# Fitting a minibinder to an armadillo repeat protein

How can a small protein cover a largely nonpolar helical surface while accommodating the charged and polar groups scattered across it? That is the problem at this site on an armadillo repeat-containing protein from Aegilops tauschii subsp. strangulata, where leucines and valines share space with tyrosine, histidine, glutamate and lysine.

The target sequence, possibly one domain of the protein: MKDLLSSALVEYVIHVLDPANASVITQCGGIPLVVQCLSSPVKNTVNYALGALYYLCNPSTKNEILKPDVHRIIRDYSAAGAVNSSFSNLANAFLDKHVNS

The starting minibinder, 81 residues long: LPLTEEEKRYLEEGKKYARKFLEAVKKSPIPGEAGEVKKFVEEIEKMVDRAENLRDLVKVAFKAIKLLKFVIKALEKAEAQ

The two are predicted to dock like this:
């Protein structure tokens, strides 16, 4: 029951996450929702979360997003290229833009 | 300006996902908390019905998270008994 409820809410959140709406998502405090999606067992959820974080991360939000646990998760996806190239490509794009630049 | 057909489809798809979540909450076995959950679900259903843009859908998400946390806590309490 708890897993079903959590998955249904995550599906809703992913639908409303559009990179064009990054400032609205940030103003409404949506960043913690996107961060939770990084740990989803659903591959499409992870892809949306990585893509959304690319656009949500800026100098004013960077410290909220790049806490040590989130940074580690993104590096783990970056290193997993042989297993999932979509996760690795999106994680590397984030790291290149916001961490290694 | 009126919504484009693409914007209308995007909004209506979001409402479908929100209603799917609320239906799952209604089916949750939470004795002793059912009345409070019912009121919370009804509030969110009104917000979904009235939603006209993405900002409204994001507001629904925050209310839905509060509801989820309440329901998870109630389910855990029921399981411990």

All structures and binding changes here are computed predictions, unconfirmed by measurement.

The binder meets the target mainly through its helices 1 and 3. Each candidate makes substitutions in the parent sequence, meaning the best binder design so far.

## 1. V71M

How would binding to the target shift if the binder took on V71M?

Result: It would likely weaken. Binder V71, in helix 3, only grazes target L5, and with methionine the complex cannot be modelled reliably. The position may suit a compact side chain, although so slight a contact does not explain the loss.

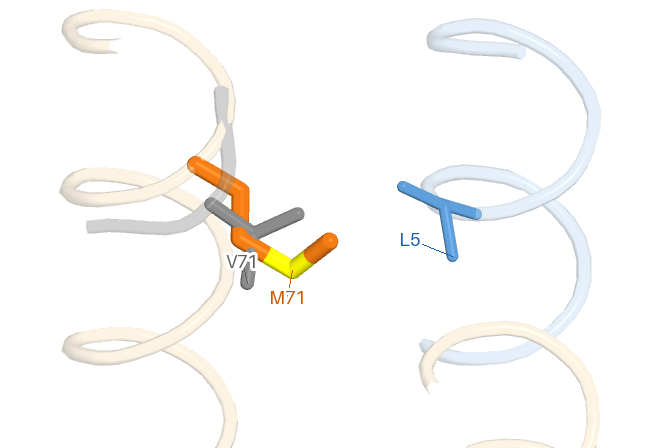
V71M beside target L5, with the old side chain gray, the new one orange and the target blue. These views use one predicted model apiece and draw its polar contacts as dashes; the discussion ignores those that don't recur across predictions.

## 2. V58L

Suppose V58L were present. Would the design become a poorer binder?

Result: No, it is predicted to be about as good as before. Binder V58, in helix 3, rests against target C28, while leucine also reaches target V16 and I25. The broader nonpolar contact brings no clear benefit, so the parent sequence stays.

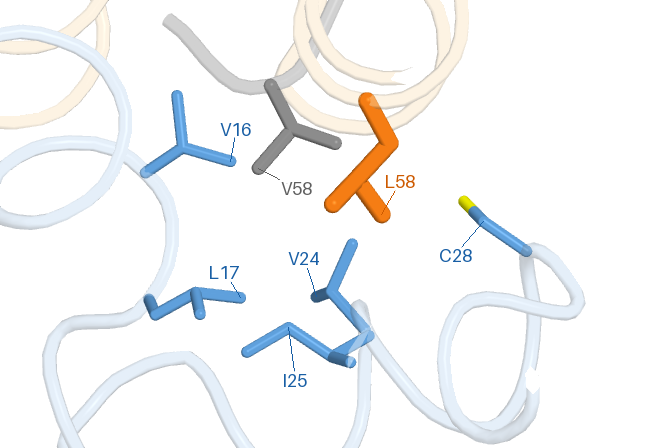
V58L among target V16, L17, V24, I25 and C28.

## 3. L57D/L75T

Would swapping the parent sequence for the L57D/L75T candidate improve our hit?

Result: No, a setback is predicted. In helix 3, binder L57 lies against target Y12 and V16 and hydrogen-bonds to that tyrosine through its backbone, while binder L75 covers target M1 and K2. The candidate finds no dependable binding position. Burying aspartate or shrinking leucine to threonine could each be costly, and their effects cannot be separated.

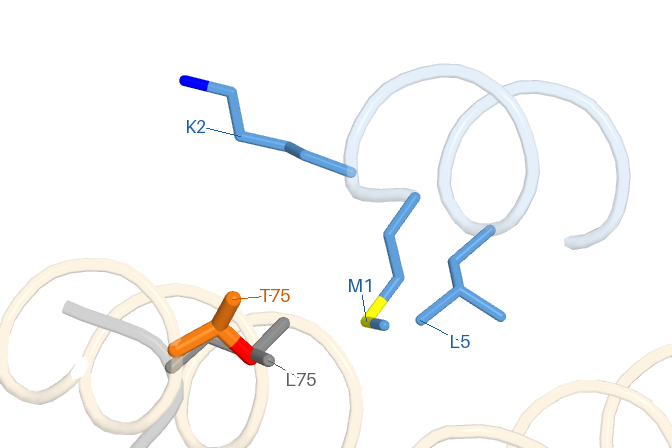
L75T beside target M1, K2 and L5.

## 4. L75Y

How would binding shift with L75Y?

Result: It would likely weaken. Binder L75 fits against target M1 and K2, whereas tyrosine leaves the docking uncertain. A rigid, bulky ring may fit this spot less well than an aliphatic side chain.

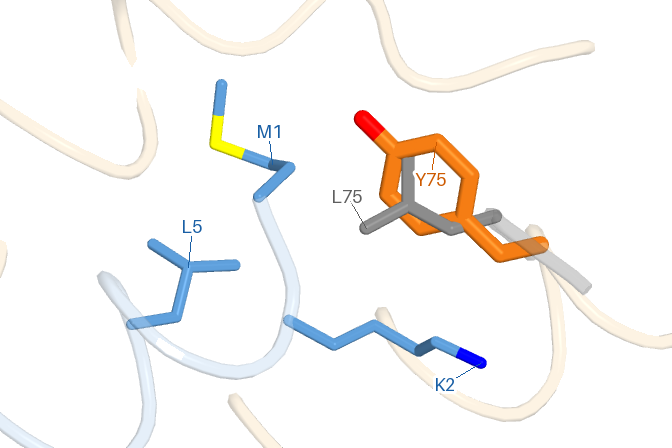
L75Y laid onto the parent's pose, near target M1, K2 and L5.

## 5. K20H

Suppose K20H were present. Would binding be poorer?

Result: No, it is expected to stay about the same. Binder K20, in helix 1, forms a salt bridge with target E11. Histidine makes no lasting contact, though binder L68 gains one with target S6. The bridge may be worth little, as is common when water competes for both charges.

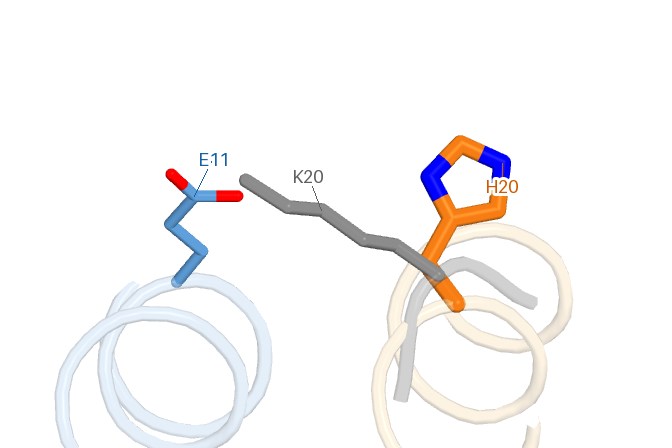
K20H beside target E11.

## 6. Y10Q

Would replacing the parent sequence with the Y10Q candidate improve our hit?

Result: No, the prediction is a lateral change. Binder Y10, in helix 1, leans on target H15 and hydrogen-bonds with it. Glutamine keeps no regular contact, and the backbone hydrogen bond from binder G14 to target H15 also disappears. These bonds may do little more than replace bonds to water.

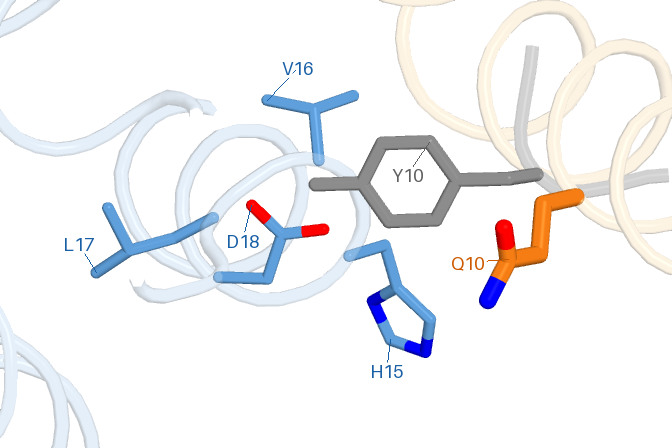
Y10Q near target H15, V16, L17 and D18.

## 7. E13L/L68P

How would binding shift if the binder took on E13L/L68P?

Result: It would likely weaken. Binder E13 touches target H15, and binder L68 sits against target L5 and L9. The candidate has no well-defined binding mode. Proline lacks the amide hydrogen that a helix needs and may distort helix 3, but E13L could also contribute.

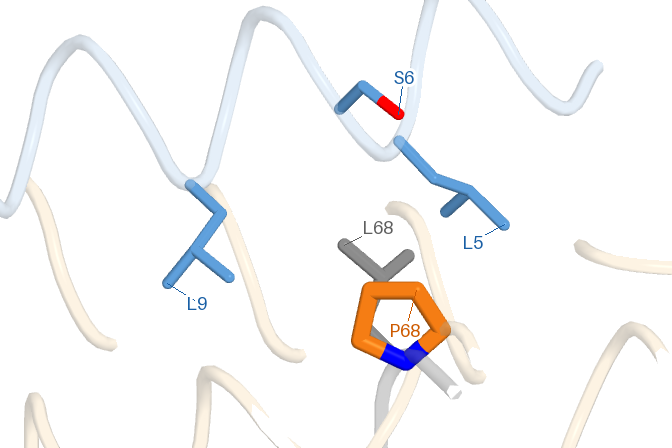
L68P laid onto the parent's pose, near target L5, S6 and L9.

## 8. Y17E

Suppose the binder carried Y17E. Would it bind less well?

Result: Yes, poorer binding is predicted. Binder Y17, in helix 1, spans target E11, Y12 and H15, and with glutamate no convincing complex emerges. A plausible cause is repulsion between the new carboxylate and target E11.

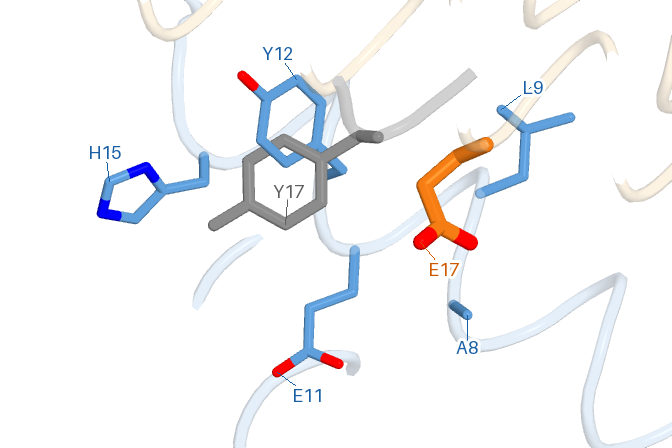
Y17E among target A8, L9, E11, Y12 and H15.

## 9. A18F

Would trading the parent sequence for the A18F candidate improve our hit?

Result: No, it is a predicted setback. Binder A18, in helix 1, nestles against target Y12, while the phenylalanine version cannot be placed with confidence. A space that suits a methyl group probably cannot hold a ring.

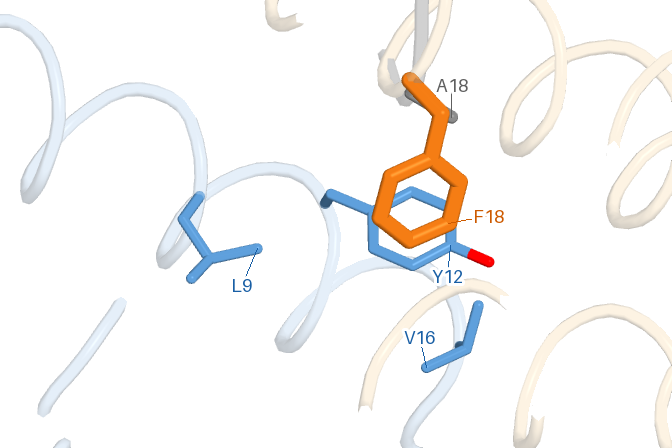
A18F laid onto the parent's pose, near target L9, Y12 and V16.

## 10. K20N

How would binding respond to K20N?

Result: It would probably not shift. Asparagine gives up the salt bridge to target E11 and makes no persistent contact in its place. Together with K20H, this suggests that the bridge is dispensable.

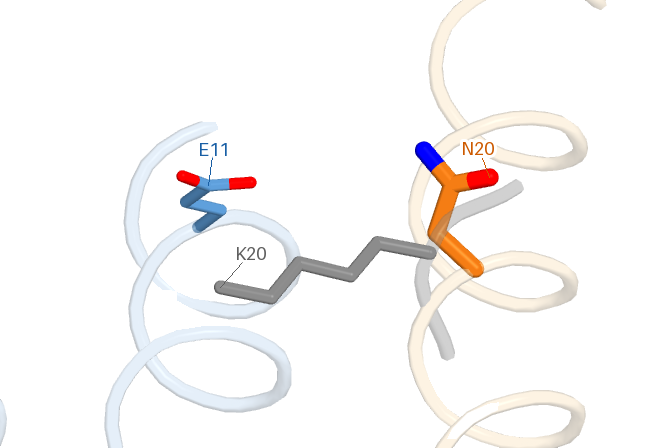
K20N beside target E11.

## 11. F21H/L75I

Suppose F21H/L75I were present. Would the design become a poorer binder?

Result: Yes, it is predicted to be poorer. Binder F21, in helix 1, covers target A8 and L9, and binder L75 meets target M1 and K2. The candidate's placement is unresolved. Histidine may be too polar for its patch, or isoleucine's branching may spoil the fit, but neither is tested alone.

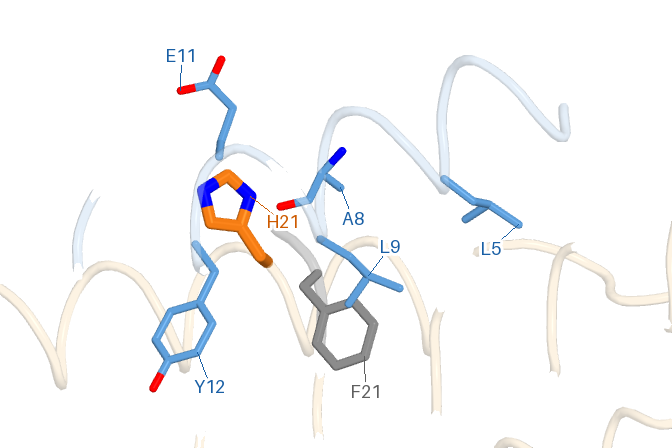
F21H among target L5, A8, L9, E11 and Y12.

## 12. F62K

Would swapping the parent sequence for the F62K candidate improve our hit?

Result: Yes, an improvement is predicted. Binder F62, in helix 3, lies over target G29, G30 and L33, whereas lysine rests along target V24 and C28. Nearby contacts rearrange: binder V58 leaves target C28 for N21 and V24, binder I65 picks up target C28, and binder L54 loses target N21.

No new salt bridge appears. Lysine's flexible hydrocarbon stem may instead let the helix settle better while its charge stays in water. F62K joins the parent sequence.

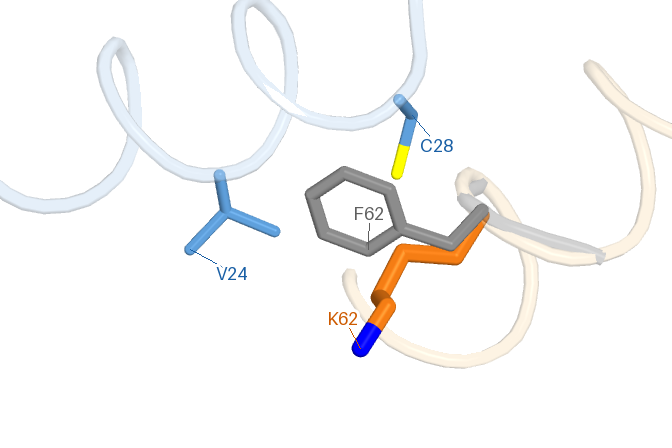
F62K near target V24 and C28, with the old binder laid onto the new pose.

## 13. A61Q

How would binding shift if the binder took on A61Q?

Result: It is predicted to weaken greatly. Binder A61, in helix 3, sits against target Y12, and glutamine leaves no trustworthy model of the complex. As with A18F, a larger side chain probably crowds the target's tyrosine, and here it may also bury a polar amide.

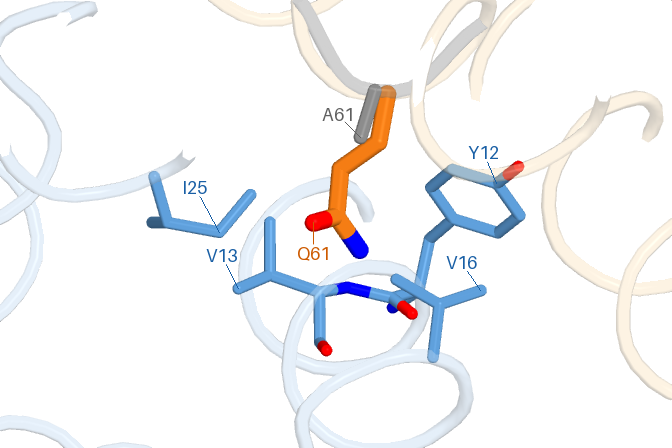
A61Q laid onto the parent's pose, near target Y12, V13, V16 and I25.

## 14. A24L

Suppose A24L were present. Would binding suffer?

Result: Yes, it is expected to be poorer. Binder A24, in helix 1, just brushes target L5, and leucine reaches target M1, L4, L5 and A8, all lightly. Binder V25 gains contact with target L5, but binder S28 loses target M1 and binder L68 loses target S6. Leucine seems to trade contacts, unfavorably in this parent.

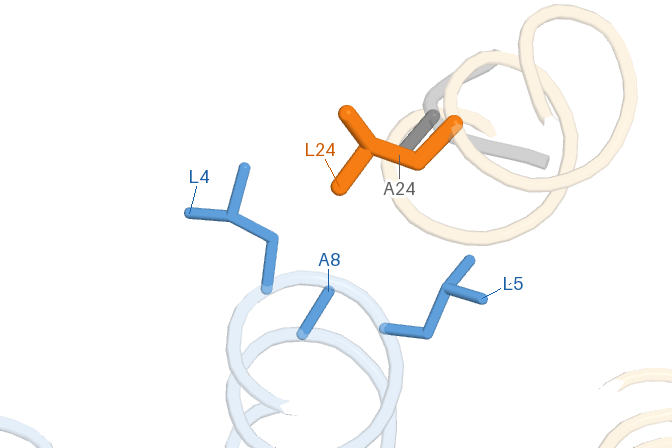
A24L beside target L4, L5 and A8.

## 15. V71E

Would replacing the parent sequence with the V71E candidate improve our hit?

Result: No, a large setback is predicted. Binder V71 skims target L5, while the glutamate version has no reliable docked arrangement. Both longer replacements fare badly here, and glutamate may add the cost of a charge in nonpolar surroundings.

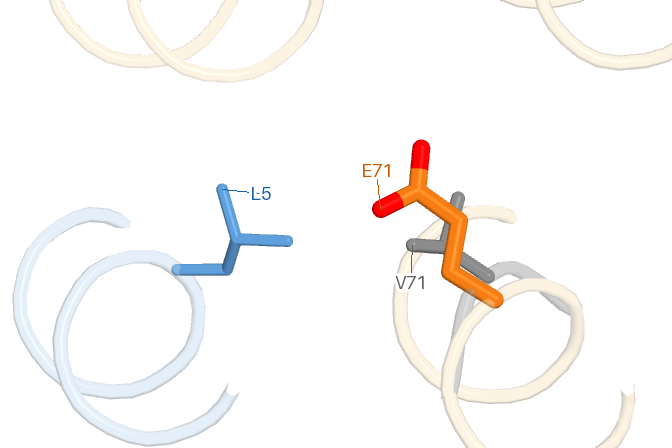
V71E laid onto the parent's pose, beside target L5.

## 16. Y17K/V58L

How would binding shift with Y17K/V58L?

Result: It is predicted to strengthen. Binder K17 keeps tyrosine's contacts with target E11, Y12 and H15 and adds a salt bridge to that glutamate. Binder L58 meets target N21 and V24, as valine does.

Charge pairing would fit both this gain and the loss with Y17E. However, V58L is tested alone only in an earlier parent, so the credit cannot be assigned to either substitution. Both are carried forward.

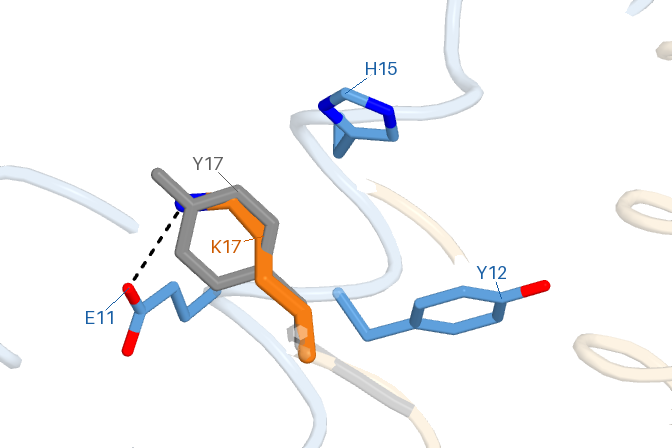
Y17K beside target E11, Y12 and H15.

## 17. A24L/K46R

Suppose A24L/K46R were present. Would the design become a poorer binder?

Result: No, it is predicted to be about as good. Binder L24 again extends alanine's faint contact with target L5 to M1, L4 and A8. Binder F21 and V25 gain target L5, while binder S28 and L68 lose target M1 and S6, respectively. Binder position 46, in helix 2, has no sustained target contact with either side chain.

The milder outcome than with A24L alone could reflect K46R or the changed parent. Neither substitution is kept.

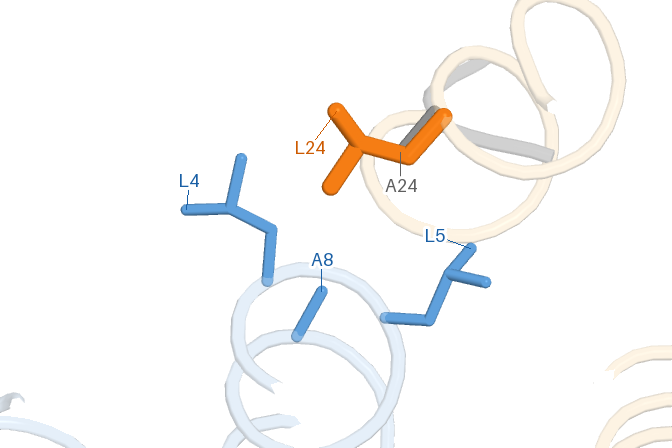
A24L near target L4, L5 and A8.

## 18. L54M

Would swapping the parent sequence for the L54M candidate improve our hit?

Result: Yes, it is a predicted improvement. Binder position 54, in helix 3, touches target V16 before and after, while binder L57 loses its contact with that valine. Flexible methionine may fit more comfortably, but the contacts do not explain the gain. L54M is kept.

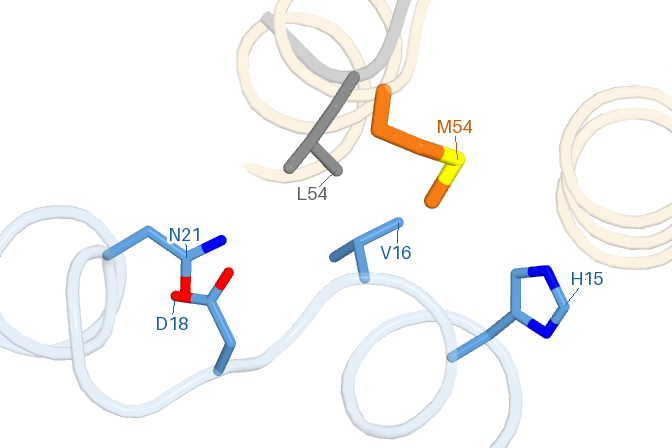
L54M among target H15, V16, D18 and N21.

## What the target wants

The best design carries Y17K/L54M/V58L/F62K and is predicted to bind far better than the starting one, with a confidently modelled interface.

Its sequence: LPLTEEEKRYLEEGKKKARKFLEAVKKSPIPGEAGEVKKFVEEIEKMVDRAENMRDLLKVAKKAIKLLKFVIKALEKAEAQ

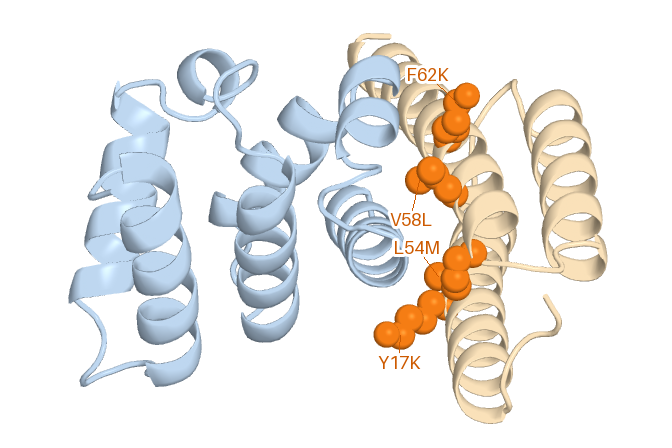
The final complex, with the target pale blue, the binder pale orange and side chains that differ from the start as orange spheres.

The predictions favor a close nonpolar fit around target Y12, with small side chains at binder A18 and A61. They also support keeping hydrophobic binder F21, L57, L68 and L75, although the evidence for the first three comes only from paired substitutions.

Around this core, they favor long, flexible side chains: methionine at binder 54 against target V16, and lysine at binder 62 along target V24 and C28. Lysine at binder 17 is favored in company with leucine at 58. In the final model it lies against target E11, Y12 and H15, with a hydrogen bond to the histidine in place of the earlier salt bridge. Binder positions 10 and 20 tolerate the polar replacements tried.

Within the binder, the predictions argue against bulk at 18 or 61, negative charge at 17, longer side chains at 71, tyrosine at 75 and probably proline inside helix 3. Enlarging position 24 to leucine brings no predicted benefit, even though it touches more of the target.